# Side-chain chemistry at a minibinder interface with a Chloroflexota ABM domain protein

The site posed a problem of mixed chemistry: aromatic and aliphatic side chains lay among glutamates and exposed loop backbone, so a binder had to cover nonpolar surface without stranding polar groups. The target was an ABM domain-containing protein from Chloroflexota, and the binder was a helical miniprotein of 63 residues. All structures and outcomes described here are model predictions, untested by experiment.

Target sequence: MICYTTTFLAVPGFEKEVMTILREHVKQSKKEQGLIASQAYRSETEPRRFFVYHVFTDSADNDVRRATKFYGEYILASLHGMFDTESLLMDRYQPITEVDSRHLKTTGA

Starting binder sequence: VSEKEIKKLFKEFIDAQAAVQKDNTDETEAVFWDANEKLSKAIANDKKARKIYFKVFREHYDQ

Folding the sequences together gives this model.
């Protein structure tokens, strides 16, 4: 199980557009095979800053490759010119605790 | 850049994205990155073009 994180600053004046695009992106991402969880957030202290995370299964090469392409490149592609590319930080995290997926188990069974 | 051109580039981008999601191959990836580059170049340095893009984006997803 791998968590991908993305954070960036919206270009000034495009914060609402970024929010709308991220809402749609998270909605569409739930159709992606191997996605366990995804959420998007806006910083309370830096109103132009956004944070998105995606948790994928790590079980198959195709799932990992698809996850990387879908969230590394496809997500940011939808934001065309609405975020400051120099502010972009992307990272990968391994879980150190169990992921609570009790409400997600009905789709995995 | 015109709204008509942005609608064309957006449709090509959406179609290419759907193709990669359906079958991720070297060919579908190449088409996606080409469509992405064309759309990005059309709007990257033009605030008016970015607002047109957002309008087209909303019209597509608010159906």
């Amino acid at each position: 199980m791998i968590c991908y994180t993305t954070t960036f600053l919206a270009v000034p004046g495009f914060e609402k557009e970024v929010m709308t695009i991220l809402r749609e992106h998270v909605k569409q991402s739930k159709k992606e095979q191997g996605l366990i969880a995804s959420q998007a957030y806006r910083s309370e202290t830096e109103p132009r800053r956004f944070f998105v995370y995606h948790v994928f299964t790590d079980s198959a090469d195709n799932d990992v490759r698809r996850a990387t392409k879908f969230y590394g490149e496809y997500i940011l592609a939808s934001l065309h010119g609405m975020f400051d590319t120099e502010s972009l930080l992307m990272d990968r995290y391994q879980p150190i605790t169990e992921v609570d997926s009790r409400h997600l188990k009905t789709t995995g069974a | 850049v015109s709204e008509k051109e942005i609608k064309k580039l957006f449709k090509e981008f959406i179609d290419a994205q759907a193709a990669v999601q359906k079958d991720n191959t070297d060919e579908t990836e190449a088409v996606f990155w080409d469509a992405n580059e064309k759309l990005s170049k059309a709007i990257a340095n033009d605030k008016k073009a970015r607002k047109i893009y957002f309008k087209v984006f909303r019209e597509h997803y608010d159906q």

In the starting model, binder helices 1 and 2 lay against the target stretch from E73 to H80. Helix 3 crossed target F14 and M82 and ran along the helix bearing E17, T20, I21 and E24. Each trial was compared with the parent sequence, meaning the best design up to that point, and mutations always refer to the binder.

## Helix 1 and the adjoining loop

In trial 1, the interaction made by the Q17K+N24S variant kept about the predicted strength of the parent sequence. Binder Q17 had only grazed target Y74 and S78, whereas lysine packed against F70. Serine rested on target R66, which asparagine had scarcely reached. Binder W33 and F57 also picked up target Y74 and T20, respectively, but the added packing brought no clear benefit, and the starting sequence was retained.

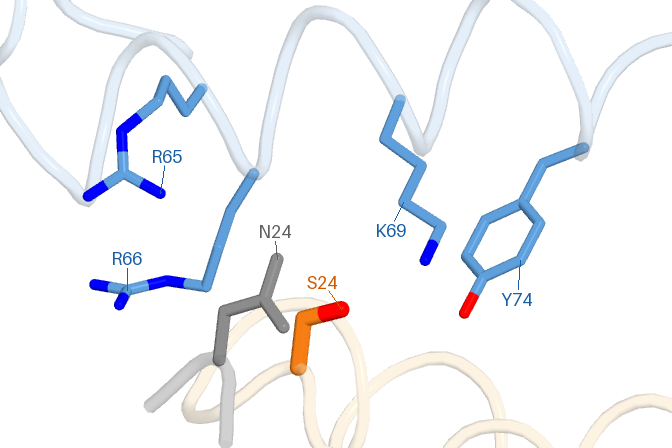
N24S near target R65, R66, K69 and Y74, with the old side chain in gray, the new one in orange and target residues in blue. Each close-up shows one of several predicted models, with close polar atoms joined by dashes; the text follows the consensus of the predictions, so the two can differ.

## Helices 2 and 3 around target F14 and H80

With K51F+Y53S in trial 2, the predicted affinity for the target stayed about where it was. Phenylalanine kept the lysine's contact with target F14 and added E17. Serine gave up the tyrosine's hydrogen bond to the target S78 backbone and most of its packing on H80 and M82. A gain may have offset a loss, and neither mutation was kept.

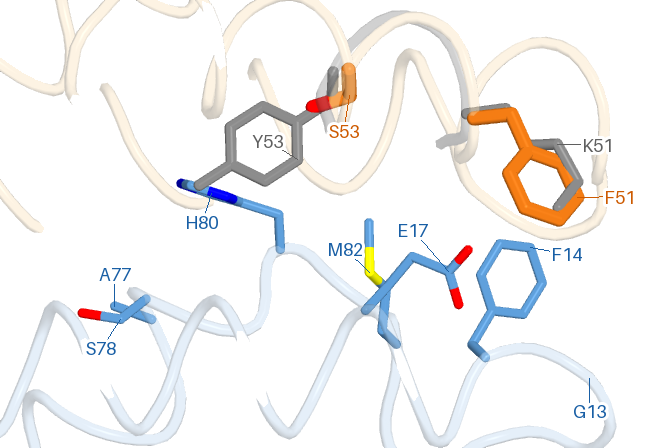
K51F+Y53S beside target F14, E17, S78, H80 and M82.

The N36Y+I43Y variant of trial 3 was predicted to engage the target far less strongly than the parent sequence did. Binder N36 had packed on target A77 and I43 on H80, but the variant could not be placed reliably. Two bulky rings may have crowded a surface that shorter side chains already reached.

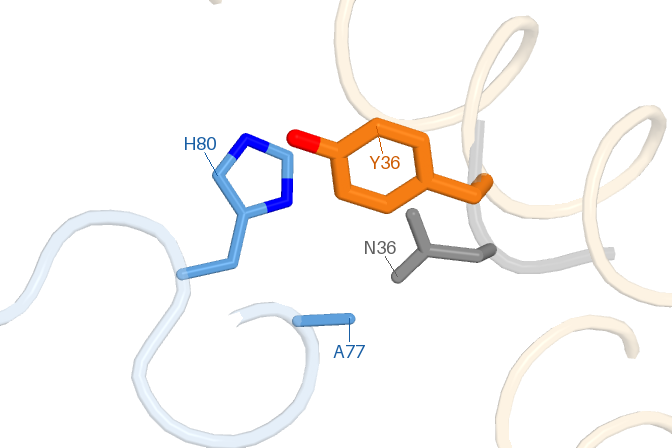
N36Y beside target A77 and H80.

In trial 4, E29I+R50H yielded a looser binder in the model. Binder E29 had made marginal contact with target K69, and R50 had lain against F14. The variant's position was uncertain, so its contacts offered no explanation, and the parent sequence stood.

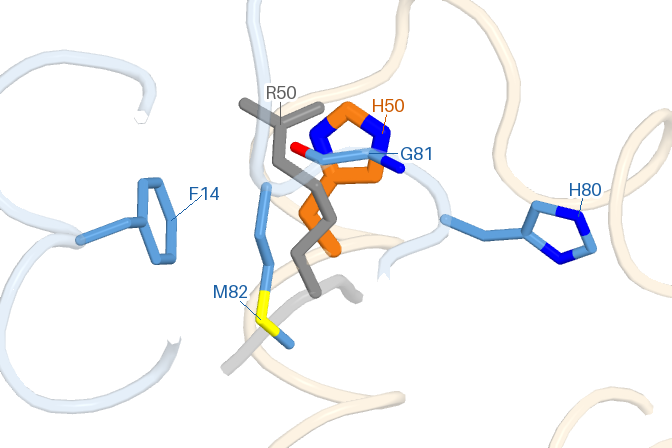
R50H near target F14, H80, G81 and M82.

In silico, K47R+R50T raised affinity for the target in trial 5. Binder K47 had only brushed target F14, whereas arginine packed on the ring and hydrogen-bonded to the P12 backbone. Threonine at 50 kept the F14 contact and added M82. A long hydrogen-bond donor plausibly suited the exposed loop, and a compact, branched residue the nonpolar surface beside it. The pair entered the parent sequence together.

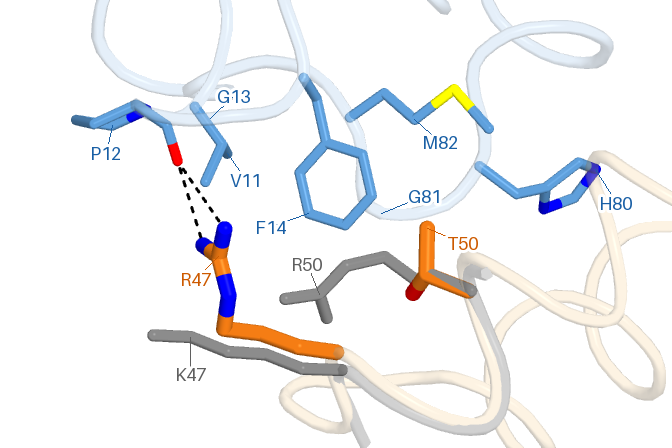
K47R+R50T among target P12, G13, F14 and M82.

## Helix 2 against target K69 to Y74

When E29Y+F32Y was introduced in trial 6, the modelled complex was about as tight as before. In the new parent sequence, E29 formed a salt bridge with target K69 but sat near the like-charged E73. Tyrosine hydrogen-bonded to both and packed on F70. The ring at binder position 32 shifted from target Y74 to F70, and binder D26 gained a salt bridge with R66. These exchanges apparently balanced out and were not carried forward.

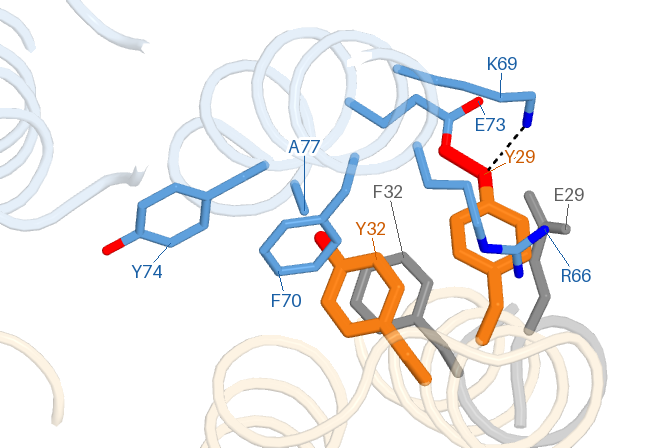
E29Y+F32Y facing target K69, F70, E73 and Y74.

## The two ends of helix 3 and binder position 32

In trial 7, the interaction made by the R47E+Y61N variant lost much of its predicted strength against the parent sequence. Binder R47 had held the target's P12 backbone and F14, while Y61 had covered E24 and Q28. No dependable arrangement emerged. A glutamate cannot ordinarily donate a hydrogen bond to a backbone carbonyl, and asparagine offers far less surface than tyrosine, so either could have been responsible.

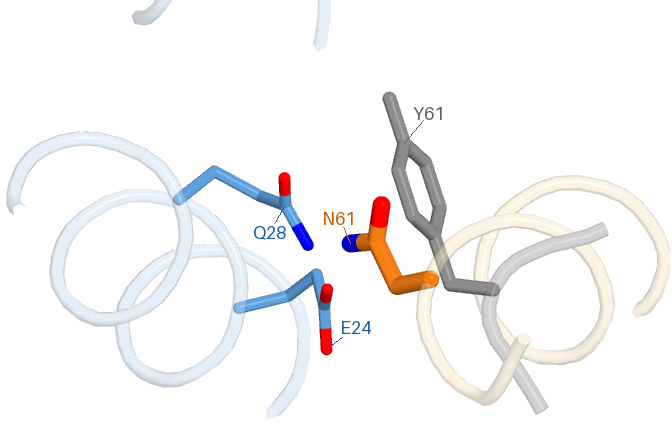
Y61N near target E24 and Q28, with the variant laid onto the parent's pose.

With R47S+K51S in trial 8, computed affinity fell sharply. Both original side chains had packed on target F14, with R47 also bonding to the P12 backbone, and the variant found no well-defined position. The serines were probably too short to reach this loop. They also removed two positive charges near an acidic target helix.

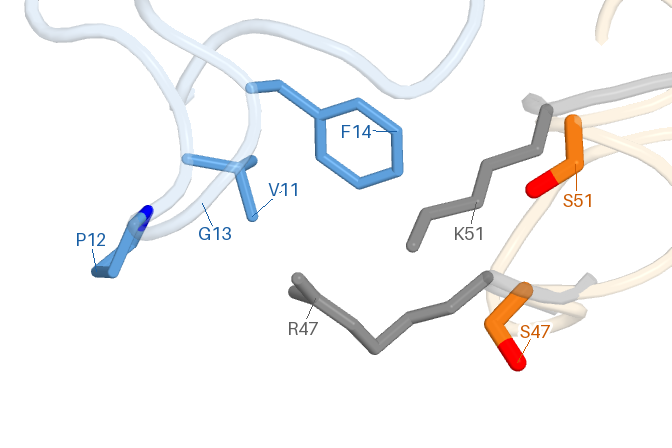
R47S+K51S near target V11, P12, G13 and F14, with the variant laid onto the parent's pose.

The F32Q+Y61R variant of trial 9 engaged the target far less strongly in the model than the parent sequence did. Binder F32 had rested on target Y74, and Y61 on E24 and Q28. Flexible polar chains replaced both rings, and the placement became unreliable. Lost nonpolar packing was a likely cause, and any attraction between arginine and target E24 did not rescue the pair.

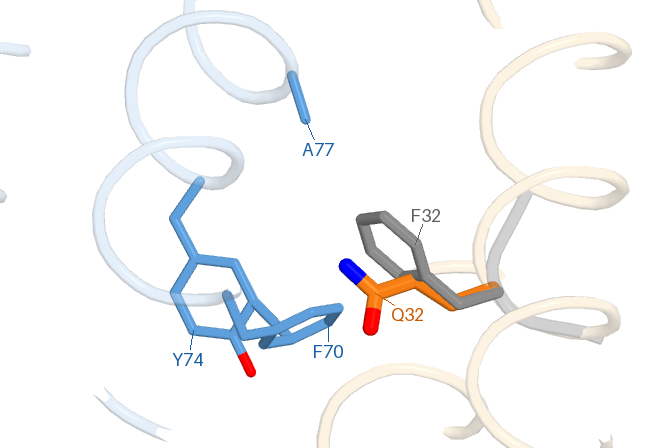
F32Q near target F70, Y74 and A77, with the variant laid onto the parent's pose.

## The middle of helix 3 around target M82

In trial 10, T50Y+F54N yielded a much looser predicted binder. Binder T50 had packed on target F14 and M82, and F54 had spanned E17, T20, I21 and M82. The model could not settle on a complex. The pair put a large ring where a small residue had fitted and a polar amide on largely nonpolar surface, and either could have disrupted the fit.

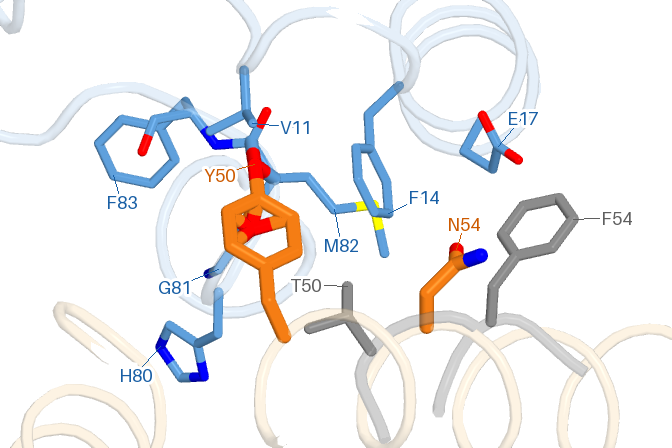
T50Y+F54N near target F14, E17, H80 and M82.

In silico, T50R+F54A lowered affinity in trial 11. The restored arginine only skimmed target F14 and lacked the threonine's contact with M82. Alanine lay at the fringe of F14 and E17, without the phenylalanine's packing on T20, I21 and M82. Both positions thus left the methionine, a plausible reason for the decline.

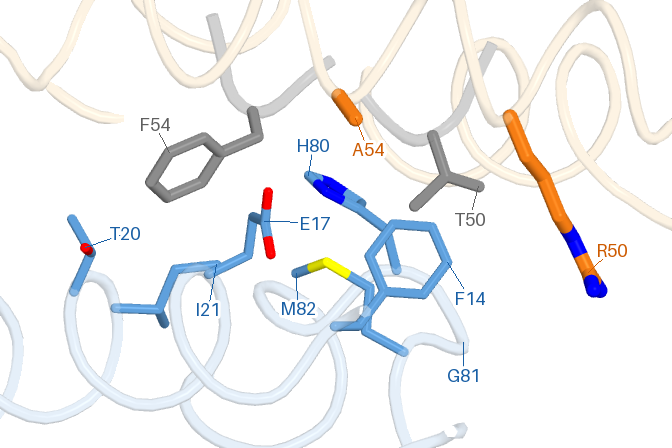
T50R+F54A facing target F14, E17, T20, I21 and M82.

When E29M+T50S was introduced in trial 12, the predicted complex was far weaker. Methionine packed on target F70 in place of the glutamate's salt bridge with K69. Serine, lacking the methyl group of threonine, kept target F14 but lost M82. That bridge had been replaceable in trial 6, which pointed tentatively to position 50, although such modest contact changes did not fully explain so large a drop. The parent sequence remained that of trial 5.

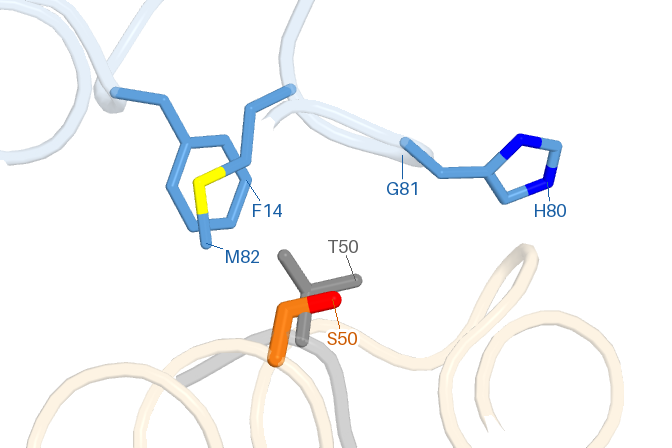
T50S beside target F14, H80, G81 and M82.

## Binder position 17 and the polar edges of the interface

In trial 13, the interaction made by the Q17F+S40N variant gained predicted strength over the parent sequence. Phenylalanine packed on target F70 and Y74, where glutamine had merely grazed F70. Binder S40 had by then almost lost contact with target H80, and the longer asparagine hydrogen-bonded to it. Binder F13 also reached target Y74, and binder N24 and the T25 backbone bonded to R66, although E29 lost its bridge to K69. Better coverage of the aromatic patch and the new hydrogen bonds may both have helped, and both mutations were adopted.

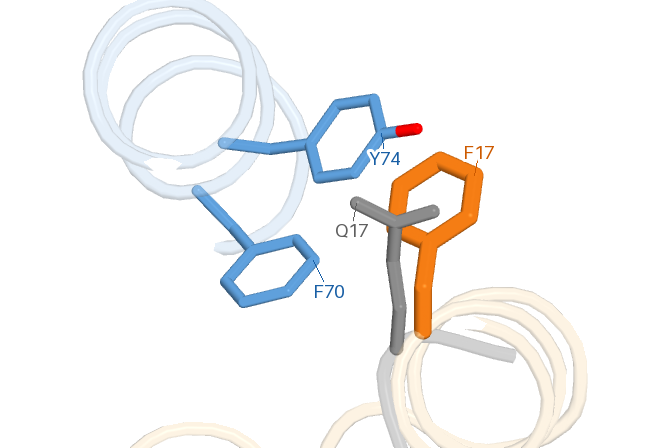
Q17F against target F70 and Y74.

With F17K+K51R in trial 14, the predicted affinity rose. Lysine at 17 still packed on target F70 and Y74, presumably through its methylene groups, so these contacts needed no ring. Arginine at 51 kept target F14 and added a hydrogen bond to the G13 backbone and a salt bridge with E17. Binder Q21 lost a hydrogen bond to target E32, and binder E29 left F70. The new contacts suggested that R51 contributed, although it was not tested alone. This variant became the parent sequence.

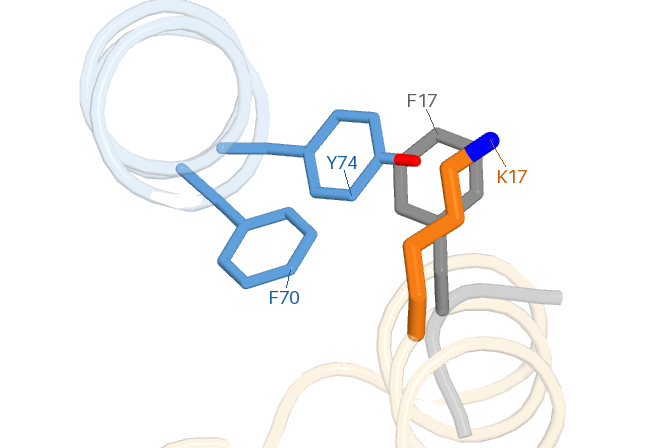
F17K against target F70 and Y74.

The N36D+Y61L variant of trial 15 was computed to engage the target about as strongly as the parent sequence did. Aspartate preserved the hydrogen bond that binder N36 now made to target H80. Leucine stayed on target E24 but lost the tyrosine's contact with Q28 and its hydrogen bond to Y74, while binder F57 left E24. A smaller nonpolar residue thus seemed adequate at 61, but the pair was not adopted.

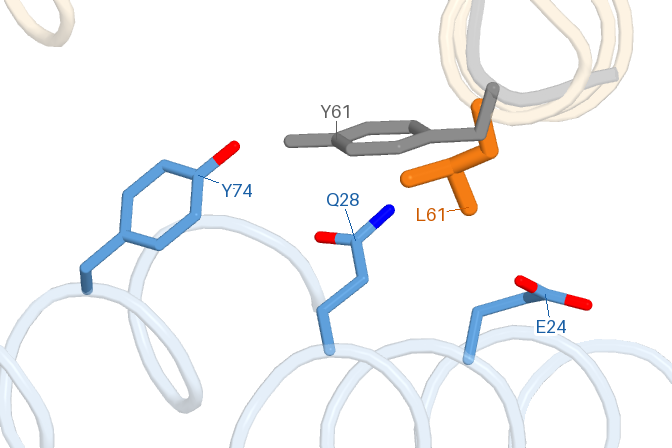
Y61L near target E24, Q28 and Y74.

## The binder's phenylalanines and their surroundings

In trial 16, F13R+F32M yielded a far looser binder in the model. Binder F13 had covered target Y74, A77 and H80, whereas arginine only hydrogen-bonded to the A77 backbone. Methionine retained target F70 but lost the contacts of F32 with Y74 and A77. Binder N24 and T25 also lost their hydrogen bonds to target R66. Binder Q21 regained target E32 and W33 reached F70, but this apparently could not replace the two rings.

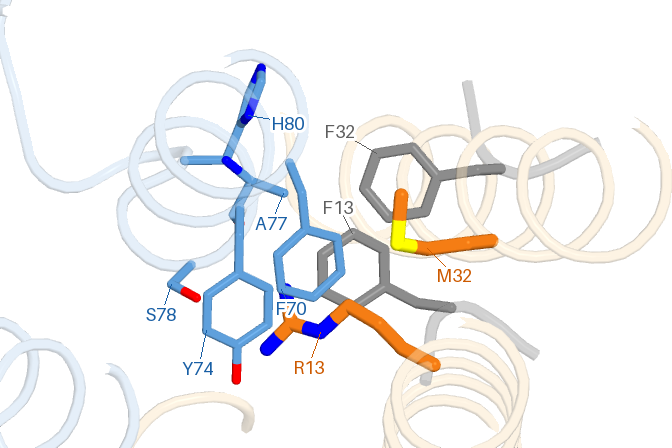
F13R+F32M facing target F70, Y74, A77 and H80.

In silico, D26F+F54L lowered affinity in trial 17. Phenylalanine at 26 made no lasting contact, where aspartate had formed a salt bridge with target R66. Leucine kept target E17, T20 and I21 but fell short of M82. Hydrogen bonds from binder T25, N40 and R51 to target R66, H80 and G13, respectively, also disappeared. The losses spanned the interface and could not be assigned to one mutation, and the parent sequence was retained.

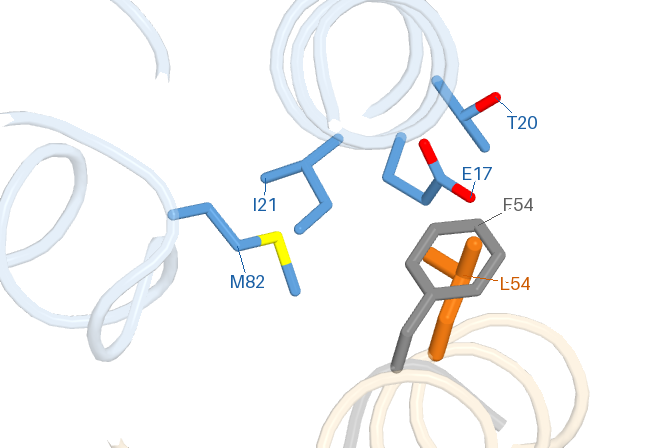
F54L facing target E17, T20, I21 and M82.

## The interface as a whole

The best design was the variant from trial 14, which differed from the start by Q17K+S40N+K47R+R50T+K51R. Its interface was modelled with confidence, and its predicted binding was far stronger than that of the starting design.

Final binder sequence: VSEKEIKKLFKEFIDAKAAVQKDNTDETEAVFWDANEKLNKAIANDRKATRIYFKVFREHYDQ

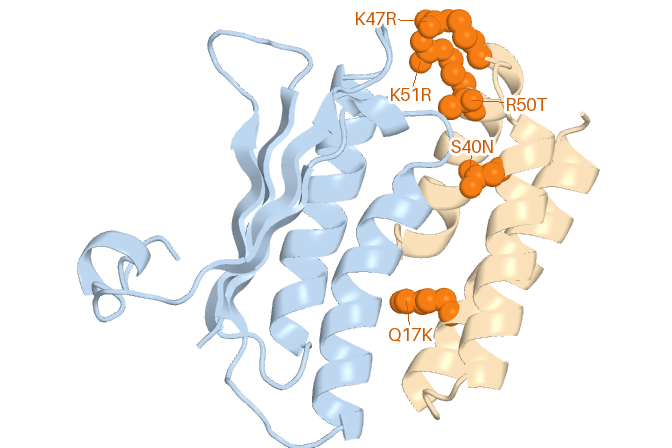
The final complex, with the target in pale blue, the binder in pale orange and side chains that differ from the start as orange spheres.

Because mutations came in pairs, the preferences at single positions remain inferences. The predictions favored two packed regions. In one, aromatic residues at binder positions 13 and 32 covered target F70, Y74, A77 and H80, supported by a long or aromatic side chain at 17. In the other, phenylalanine at 54 and the compact threonine at 50 met at target M82 and extended over F14, T20 and I21.

Around these regions, the predictions favored arginines at binder positions 47 and 51, long enough to lie on target F14 and bond to the loop backbone, with R51 also pairing with E17. Small hydrogen-bonding residues at 36 and 40 suited target H80, and aspartate at 26 complemented R66. Tyrosine or leucine served at 61.

The predictions argued against replacing the phenylalanines at 13, 32 and 54 with nonaromatic residues, giving up contact with target M82 at 50 and 54, placing short or acidic side chains at 47, and adding bulky rings at 36 and 43 together.